An isoleucine on a strand of the bacterial UPF0235 protein EHM65_02660 offers a binder both a branched, nonpolar side chain and a backbone open to hydrogen bonding. This protein is our target, and its partner is a helical minibinder of 90 residues. Every structure and binding outcome described here comes from computation rather than experiment.

Target sequence: MHLRVKVVPKSSRSELAGIMADGTLKAKVQAPPERGKANAELCALLAKHLGIRPRDVVILSGETSPLKQVRISRQFR

Starting binder, the first lead: SEAEEDARELVKLAITANRNALERLIEKAKKDPSLKPFLKDVLEEARKAKEYVIKIFREDLKSKKAFEKYKKQLEDAYKEFVEMAKKAKQ

Structure prediction before any mutation:
């Protein structure tokens, strides 16, 4: 599963915060944007809501951008 | 199927995200009633998000039962959002 995600760093809460009109998922994270801290919190946030491990959430593009492409990987069944 | 599992997860994400957006505006509107008119804008975005996700499911889910199940979950969640906004407007 692929998701387009817009990340808002330095927020008061770590939470999913709506879907934009074009289908982009908005995610608020508390962490600052530098050194991948916001990216790590995003992966943890998504994994929590999906019931998967953070390592199963992969940022495919936009690692240094607020707008990211994210892949959700699941184990074999 | 993988498409049905993806649909289940997308429904969870979409409902959670739109509920949070509505709840945050309701909280702000309690402190600043001039924000109450914007509740309809959040509902409209939630409605558009619901329609967008249903369109994806119509294209991706081969099972009519799976499609109707997830469509119903999205529609039920949106009805809840409408009621939340009505109560907040009073």
């Amino acid at each position: 599963m692929h998701l387009r995600v817009k990340v808002v760093p330095k927020s008061s809460r770590s939470e999913l915060a709506g879907i934009m009109a074009d289908g982009t998922l908005k995610a608020k994270v508390q962490a600052p944007p530098e050194r991948g801290k916001a990216n790590a919190e995003l992966c943890a946030l998504l994994a929590k809501h999906l019931g998967i491990r953070p390592r199963d959430v992969v940022i495919l593009s936009g690692e240094t951008s607020p707008l990211k492409q994210v892949r959700i990987s699941r184990q074999f069944r | 199927s993988e498409a049905e599992e993806d649909a289940r997860e997308l429904v969870k994400l979409a409902i959670t995200a739109n509920r949070n957006a509505l709840e945050r505006l309701i909280e702000k509107a309690k402190k600043d009633p001039s924000l109450k008119p914007f509740l309809k804008d959040v509902l409209e975005e939630a409605r558009k998000a619901k329609e967008y996700v249903i369109k994806i499911f119509r294209e991706d889910l081969k099972s009519k039962k799976a499609f109707e199940k997830y469509k119903k979950q999205l529609e039920d969640a949106y009805k809840e959002f409408v009621e939340m906004a009505k109560k907040a407007k009073q």

The first mutant carries A49M in the binder's second helix, where Ala49 rests against target Ile19. It is predicted to underperform the starting binder by a wide margin. No reliable bound arrangement emerges, which suggests that methionine is too large for the space beside Ile19.

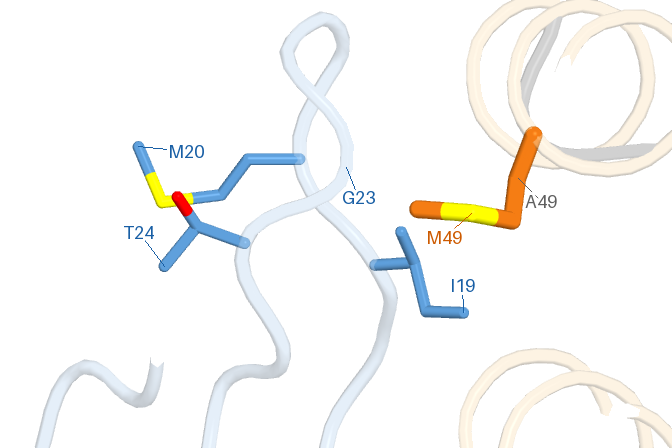
A49M is overlaid on the starting pose near target Ile19, Met20, Gly23 and Thr24, with the old side chain gray, the new one orange and target residues blue. Here and below, any dashes link polar atoms that lie close in one sampled model; the discussion ignores those that don't recur across predictions.

In the binder's first helix, E9M replaces a glutamate that lies against target Leu50. Once this swap is made, the predicted interaction is greatly strengthened, and the mutant becomes the current lead. Met9 keeps the Leu50 contact and also reaches target Met1 and Ile72. A flexible, uncharged chain probably suits this hydrophobic patch better than a carboxylate, which is costly to withdraw from water.

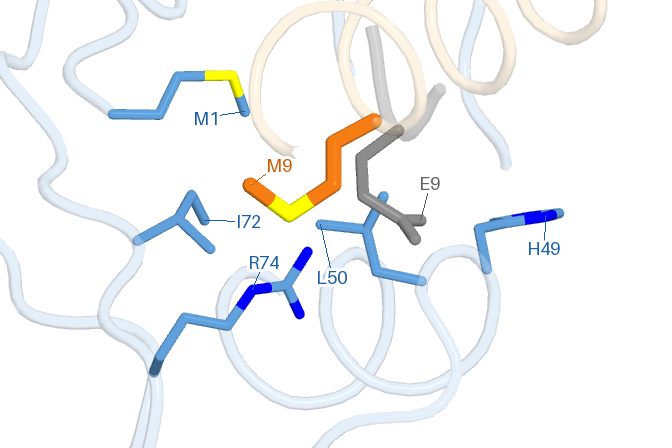
E9M is shown with target Met1, His49, Leu50, Ile72 and Arg74.

L25Q+L35E+E59K changes three binder residues that have no stable contact with the target. In this binder, the combination boosts predicted binding, and all three swaps join the current lead. The new side chains also stay off the target, so contacts do not explain the gain, and no single swap can be credited.

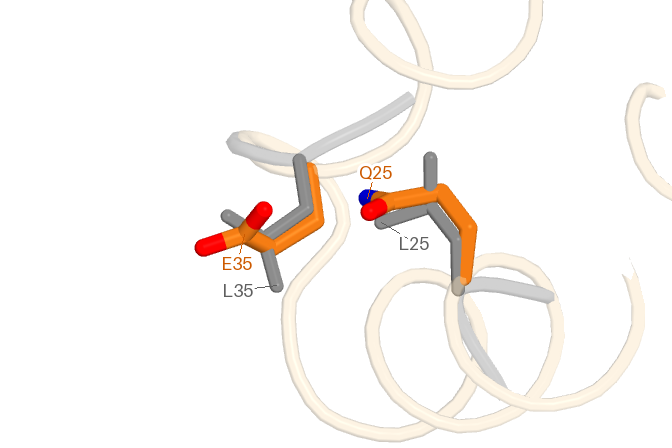
L25Q and L35E are shown, with no target residue near enough to draw.

A49I puts a branched side chain in place of the binder alanine beside target Ile19. When introduced into the current lead, it severely impairs modelled binding. Ile49 still meets Ile19, as binder Ala17 now does. However, binder Asn18 and Tyr52 lose their hydrogen bonds to the target backbone at Ile19 and Asp22, and binder Lys48 leaves target Ala21. The extra bulk seems to disturb the surrounding fit.

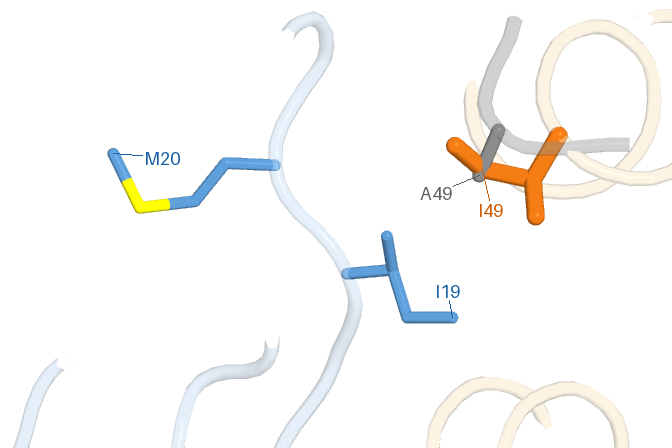
A49I is shown beside target Ile19 and Met20.

E2W+L10M+R24Q spans much of the first helix. Binder Glu2 holds target Arg74 through packing, a salt bridge and a backbone hydrogen bond, while Leu10 only grazes target Met1, Leu3 and Ile19. Binder Arg24 pairs with target Glu15 and lies against the like-charged Arg13. This mutant is predicted to fall far short of the current lead. Met10 settles against Met1 and Leu3, but Trp2 finds no lasting partner. Gln24 hydrogen bonds to target Glu15 and Lys28, and binder Glu27 loses its salt bridge to Arg13. The lost charge pairs plausibly outweigh the added packing.

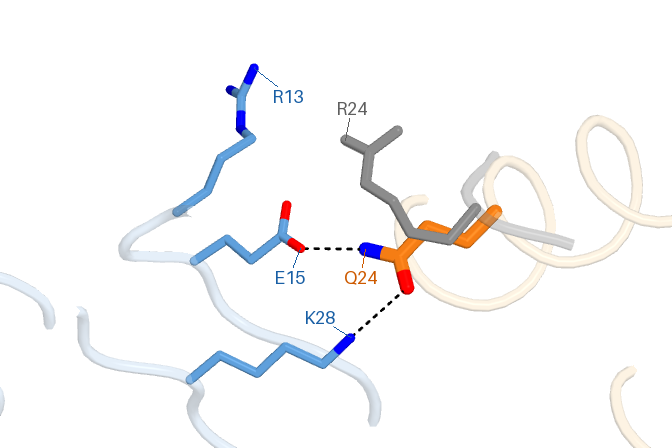
R24Q is shown with target Arg13, Glu15 and Lys28.

E2Y+M9V+K12T alters binder Glu2, the partner of target Arg74, along with Met9 in the hydrophobic patch and Lys12, which leans on target His49 and Leu50. Once these swaps are made, the computed interaction is badly undermined. Tyr2 lets go of Arg74, Val9 no longer reaches target Ile72, and Thr12 merely brushes His49. Binder Leu10 and Leu13 gain packing on target Met1 and Leu3, respectively, apparently too little to compensate.

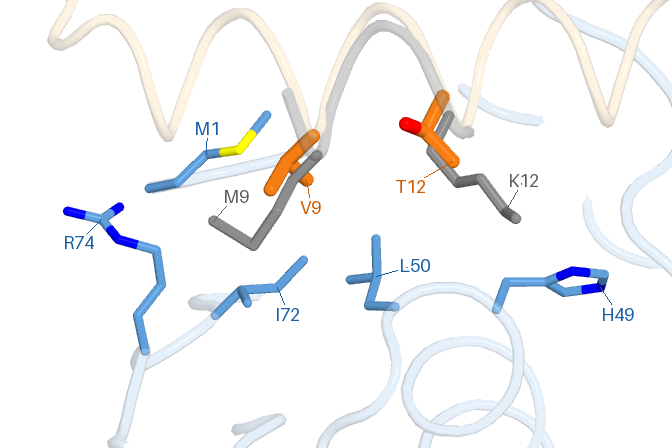
M9V and K12T are shown with target Met1, His49, Leu50, Ile72 and Arg74.

D6N+M9Y+R24K replaces binder Asp6, which touches target Met1 and pairs with Arg74, together with Met9 in the patch and Arg24 beside target Glu15. In this binder, the set sharply reduces predicted binding. Tyr9 adds a contact with target Ile52, and Lys24 still pairs with Glu15. Yet Asn6 has no salt bridge, binder Glu2 loosens its hold on Arg74, and binder Glu27 parts from target Arg13. Although binder Glu5 now pairs with Arg74, the disrupted polar network may explain the loss, for which no one swap can be blamed.

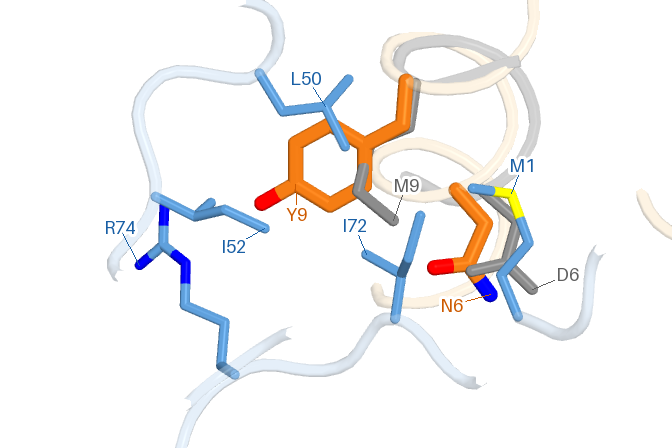
M9Y and D6N are shown with target Met1, Leu50, Ile52, Ile72 and Arg74.

R24Q alone removes the binder arginine that lies along target Arg13 and pairs with Glu15. When introduced into the current lead, it impairs predicted binding. Gln24 offers Glu15 a hydrogen bond, probably a poor exchange for a salt bridge and packing. The drop is smaller than with E2W+L10M+R24Q, implying that the other swaps there added to the cost.

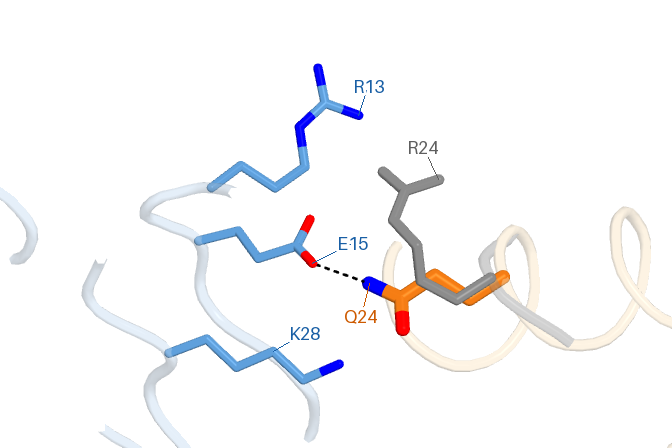
The single swap R24Q is shown near target Arg13, Glu15 and Lys28.

N20H+R24Y+E45L changes that arginine again, plus binder Asn20, which hydrogen bonds to the backbone of target Leu16, and binder Glu45, which skims target Ile19. This mutant is expected to bind far more weakly than the current lead. His20 keeps the backbone bond and Leu45 remains peripheral, while Tyr24 disengages from the target. Losing the pairing with target Glu15 is the most visible cause, though the other swaps may contribute.

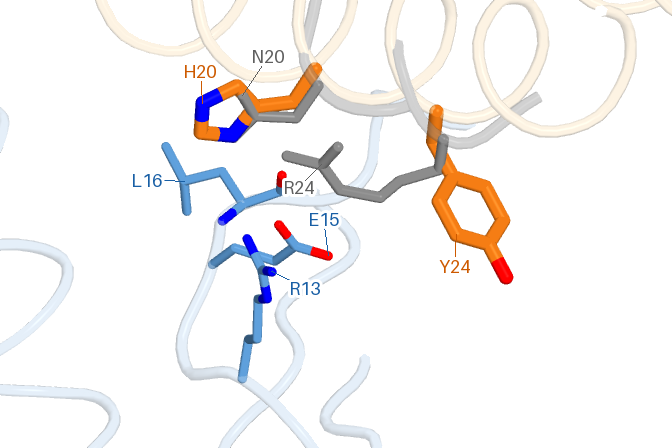
N20H and R24Y are shown with target Arg13, Glu15 and Leu16.

Y52H exchanges one ring for another in the second helix, where binder Tyr52 covers target Asp22 and Gly23 and hydrogen bonds to the Asp22 backbone. Once the swap is made, the predicted interaction is essentially preserved. His52 reproduces those contacts, suggesting that either polar ring can serve. The current lead keeps its tyrosine.

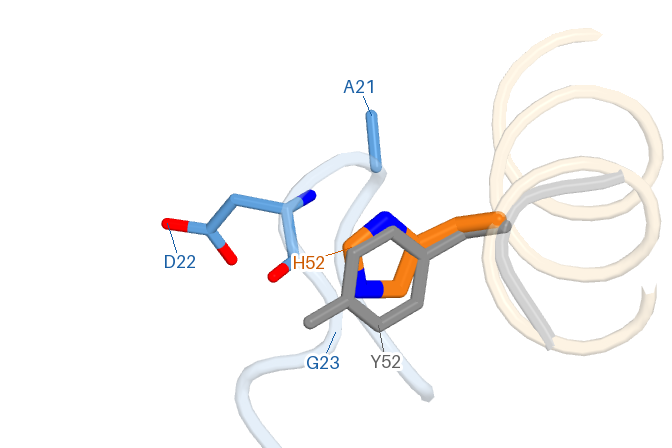
Y52H is shown with target Ala21, Asp22 and Gly23.

N18M replaces a first-helix asparagine that hydrogen bonds to the backbone of target Ile19. In this binder, the swap boosts computed binding, and it is carried into the current lead. Met18 gives up the hydrogen bond to pack against Ile19, and binder Leu13 gains contact with target Leu46. A pliable nonpolar chain may gain more here than the amide did, since an interface hydrogen bond largely replaces one to water.

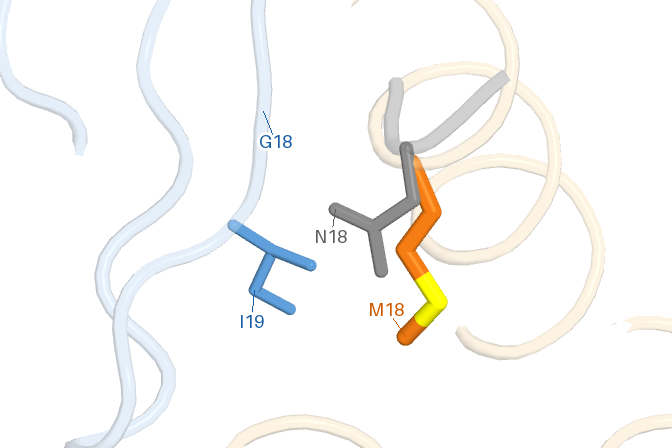
N18M is shown beside target Gly18 and Ile19.

A49L places leucine where binder Ala49 meets target Ile19. When introduced into the current lead, it drastically impairs predicted binding. As with methionine at this position, the complex cannot be modelled with confidence, and crowding is again the likely reason.

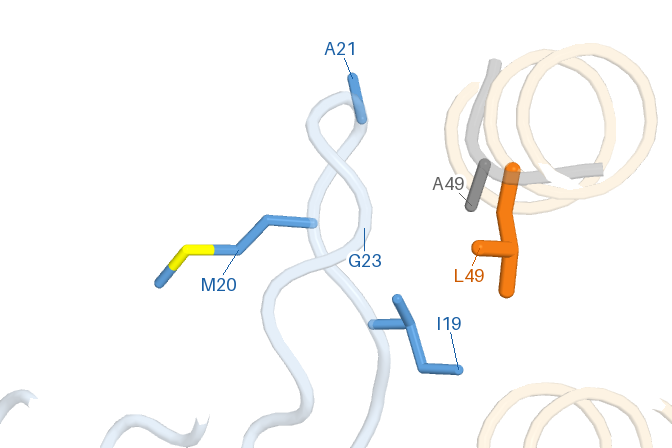
A49L is shown with target Ile19, Met20, Ala21 and Gly23.

D6F replaces the binder aspartate that touches target Met1 and Arg74 and forms a salt bridge with the latter. The mutant is predicted to underperform the current lead. Phe6 retains only the Met1 contact, while binder Lys12 gains a hydrogen bond to the backbone of target His49. A negative charge beside Arg74 appears more useful than a larger hydrophobic surface.

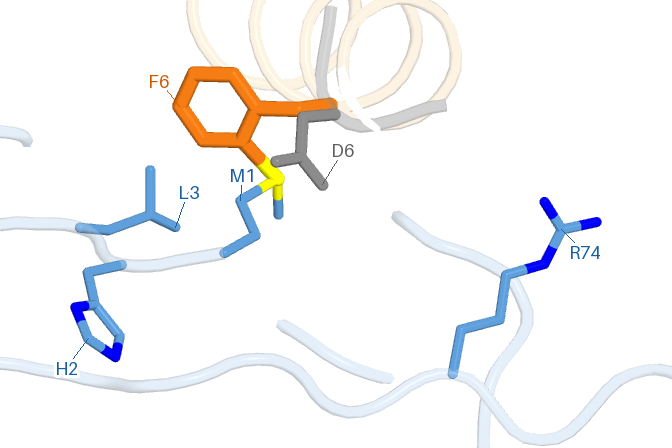
D6F is shown with target Met1, His2, Leu3 and Arg74.

A49V adds two methyl groups to the binder alanine facing target Ile19. Once it is made, the modelled interaction is weakened. Val49 still touches Ile19 and binder Lys12 gains packing on target His49, but binder Glu45 loses contact with target Met20. The penalty is milder than for methionine, isoleucine or leucine, as would follow if size is the constraint.

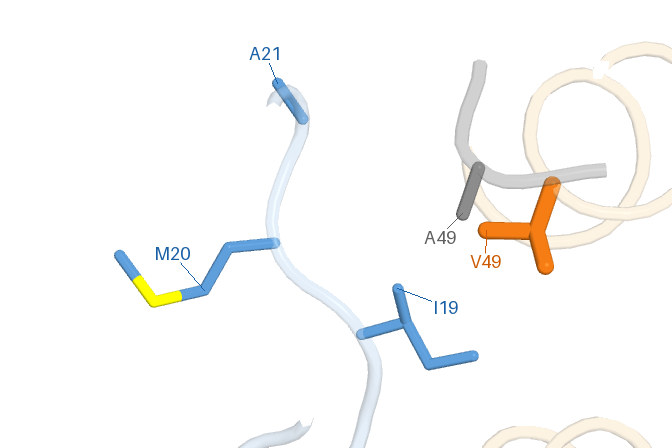
A49V is shown beside target Ile19, Met20 and Ala21.

M18Y sets an aromatic ring where binder Met18 lies against target Ile19. In this binder, the swap greatly reduces predicted binding. Tyr18 touches target Gly18 and Ile19 and hydrogen bonds to the Ile19 backbone, while binder Lys12 and Asn20 gain contacts with target His49 and Glu15. However, binder Glu45 and Lys48 come away from target Met20 and Ala21. The rigid ring may win its local contacts by displacing the second helix.

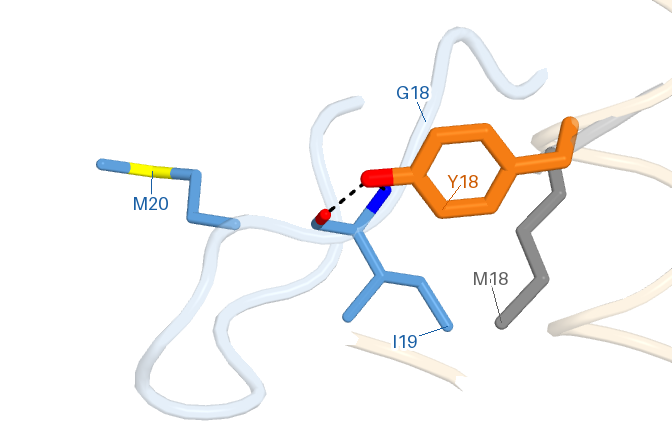
M18Y is shown with target Gly18, Ile19 and Met20.

K12W+R24Y+E27L removes three charges from the binder: Lys12 rests on target Leu50, while Arg24 and Glu27 pair with target Glu15 and Arg13. When introduced together, these swaps impair predicted binding relative to the current lead. Trp12 hydrogen bonds to the backbone of target His49, but neither Tyr24 nor Leu27 stays in contact. Binder Leu13 also loses target Leu46, and Tyr52 its hydrogen bond to target Asp22. The missing salt bridges probably account for part of the decline.

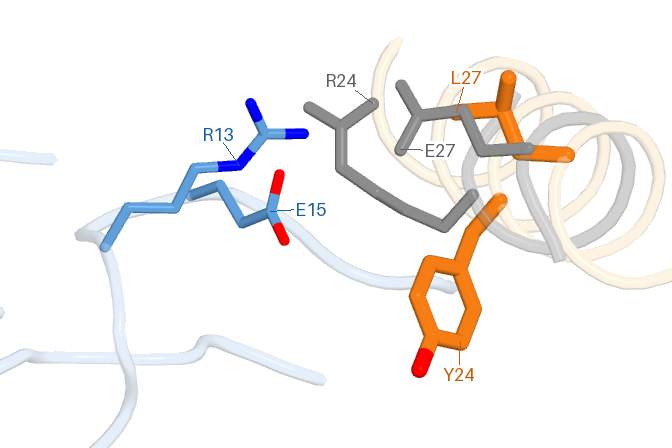
R24Y and E27L are shown with target Arg13 and Glu15.

The best design of the series carries E9M+N18M+L25Q+L35E+E59K. Its interface is modelled with confidence, and it is predicted to bind far better than the starting binder.

Final sequence: SEAEEDARMLVKLAITAMRNALERQIEKAKKDPSEKPFLKDVLEEARKAKEYVIKIFRKDLKSKKAFEKYKKQLEDAYKEFVEMAKKAKQ

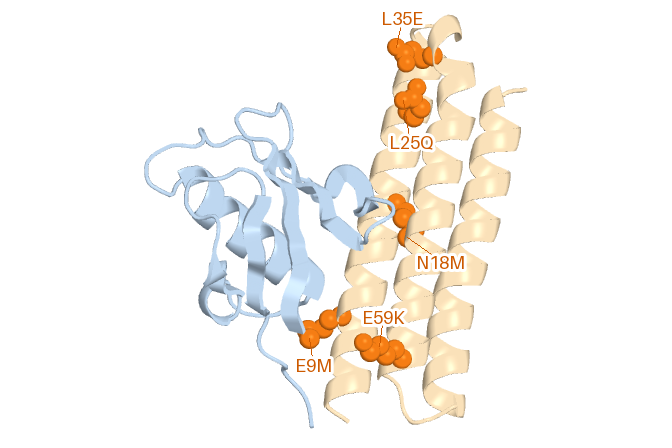
The whole final complex has the target in pale blue and the binder in pale orange, with side chains that differ from the start as orange spheres.

For this target, the predictions favor a first helix with a nonpolar middle and charged ends. Flexible methionines suit binder position 9, against target Met1, Leu50 and Ile72, and position 18, against target Ile19. Nearby, binder Leu13 packs among target Leu16, Leu46 and Leu50, while binder Ala17 and Asn20 hydrogen bond to the target strand's backbone. At one end, acidic residues at binder positions 2 and 6 engage target Arg74. At the other, binder Arg24 and Glu27 complement target Glu15 and Arg13. Single swaps support the charges at positions 6 and 24, whereas the evidence for 2 and 27 comes only from combinations.

On the binder's second helix, the predictions favor a small alanine at position 49 and a hydrogen-bonding ring, tyrosine or histidine, at 52. They argue against enlarging position 49, placing a bulky tyrosine at 18, or trading the flanking salt bridges for neutral or aromatic side chains.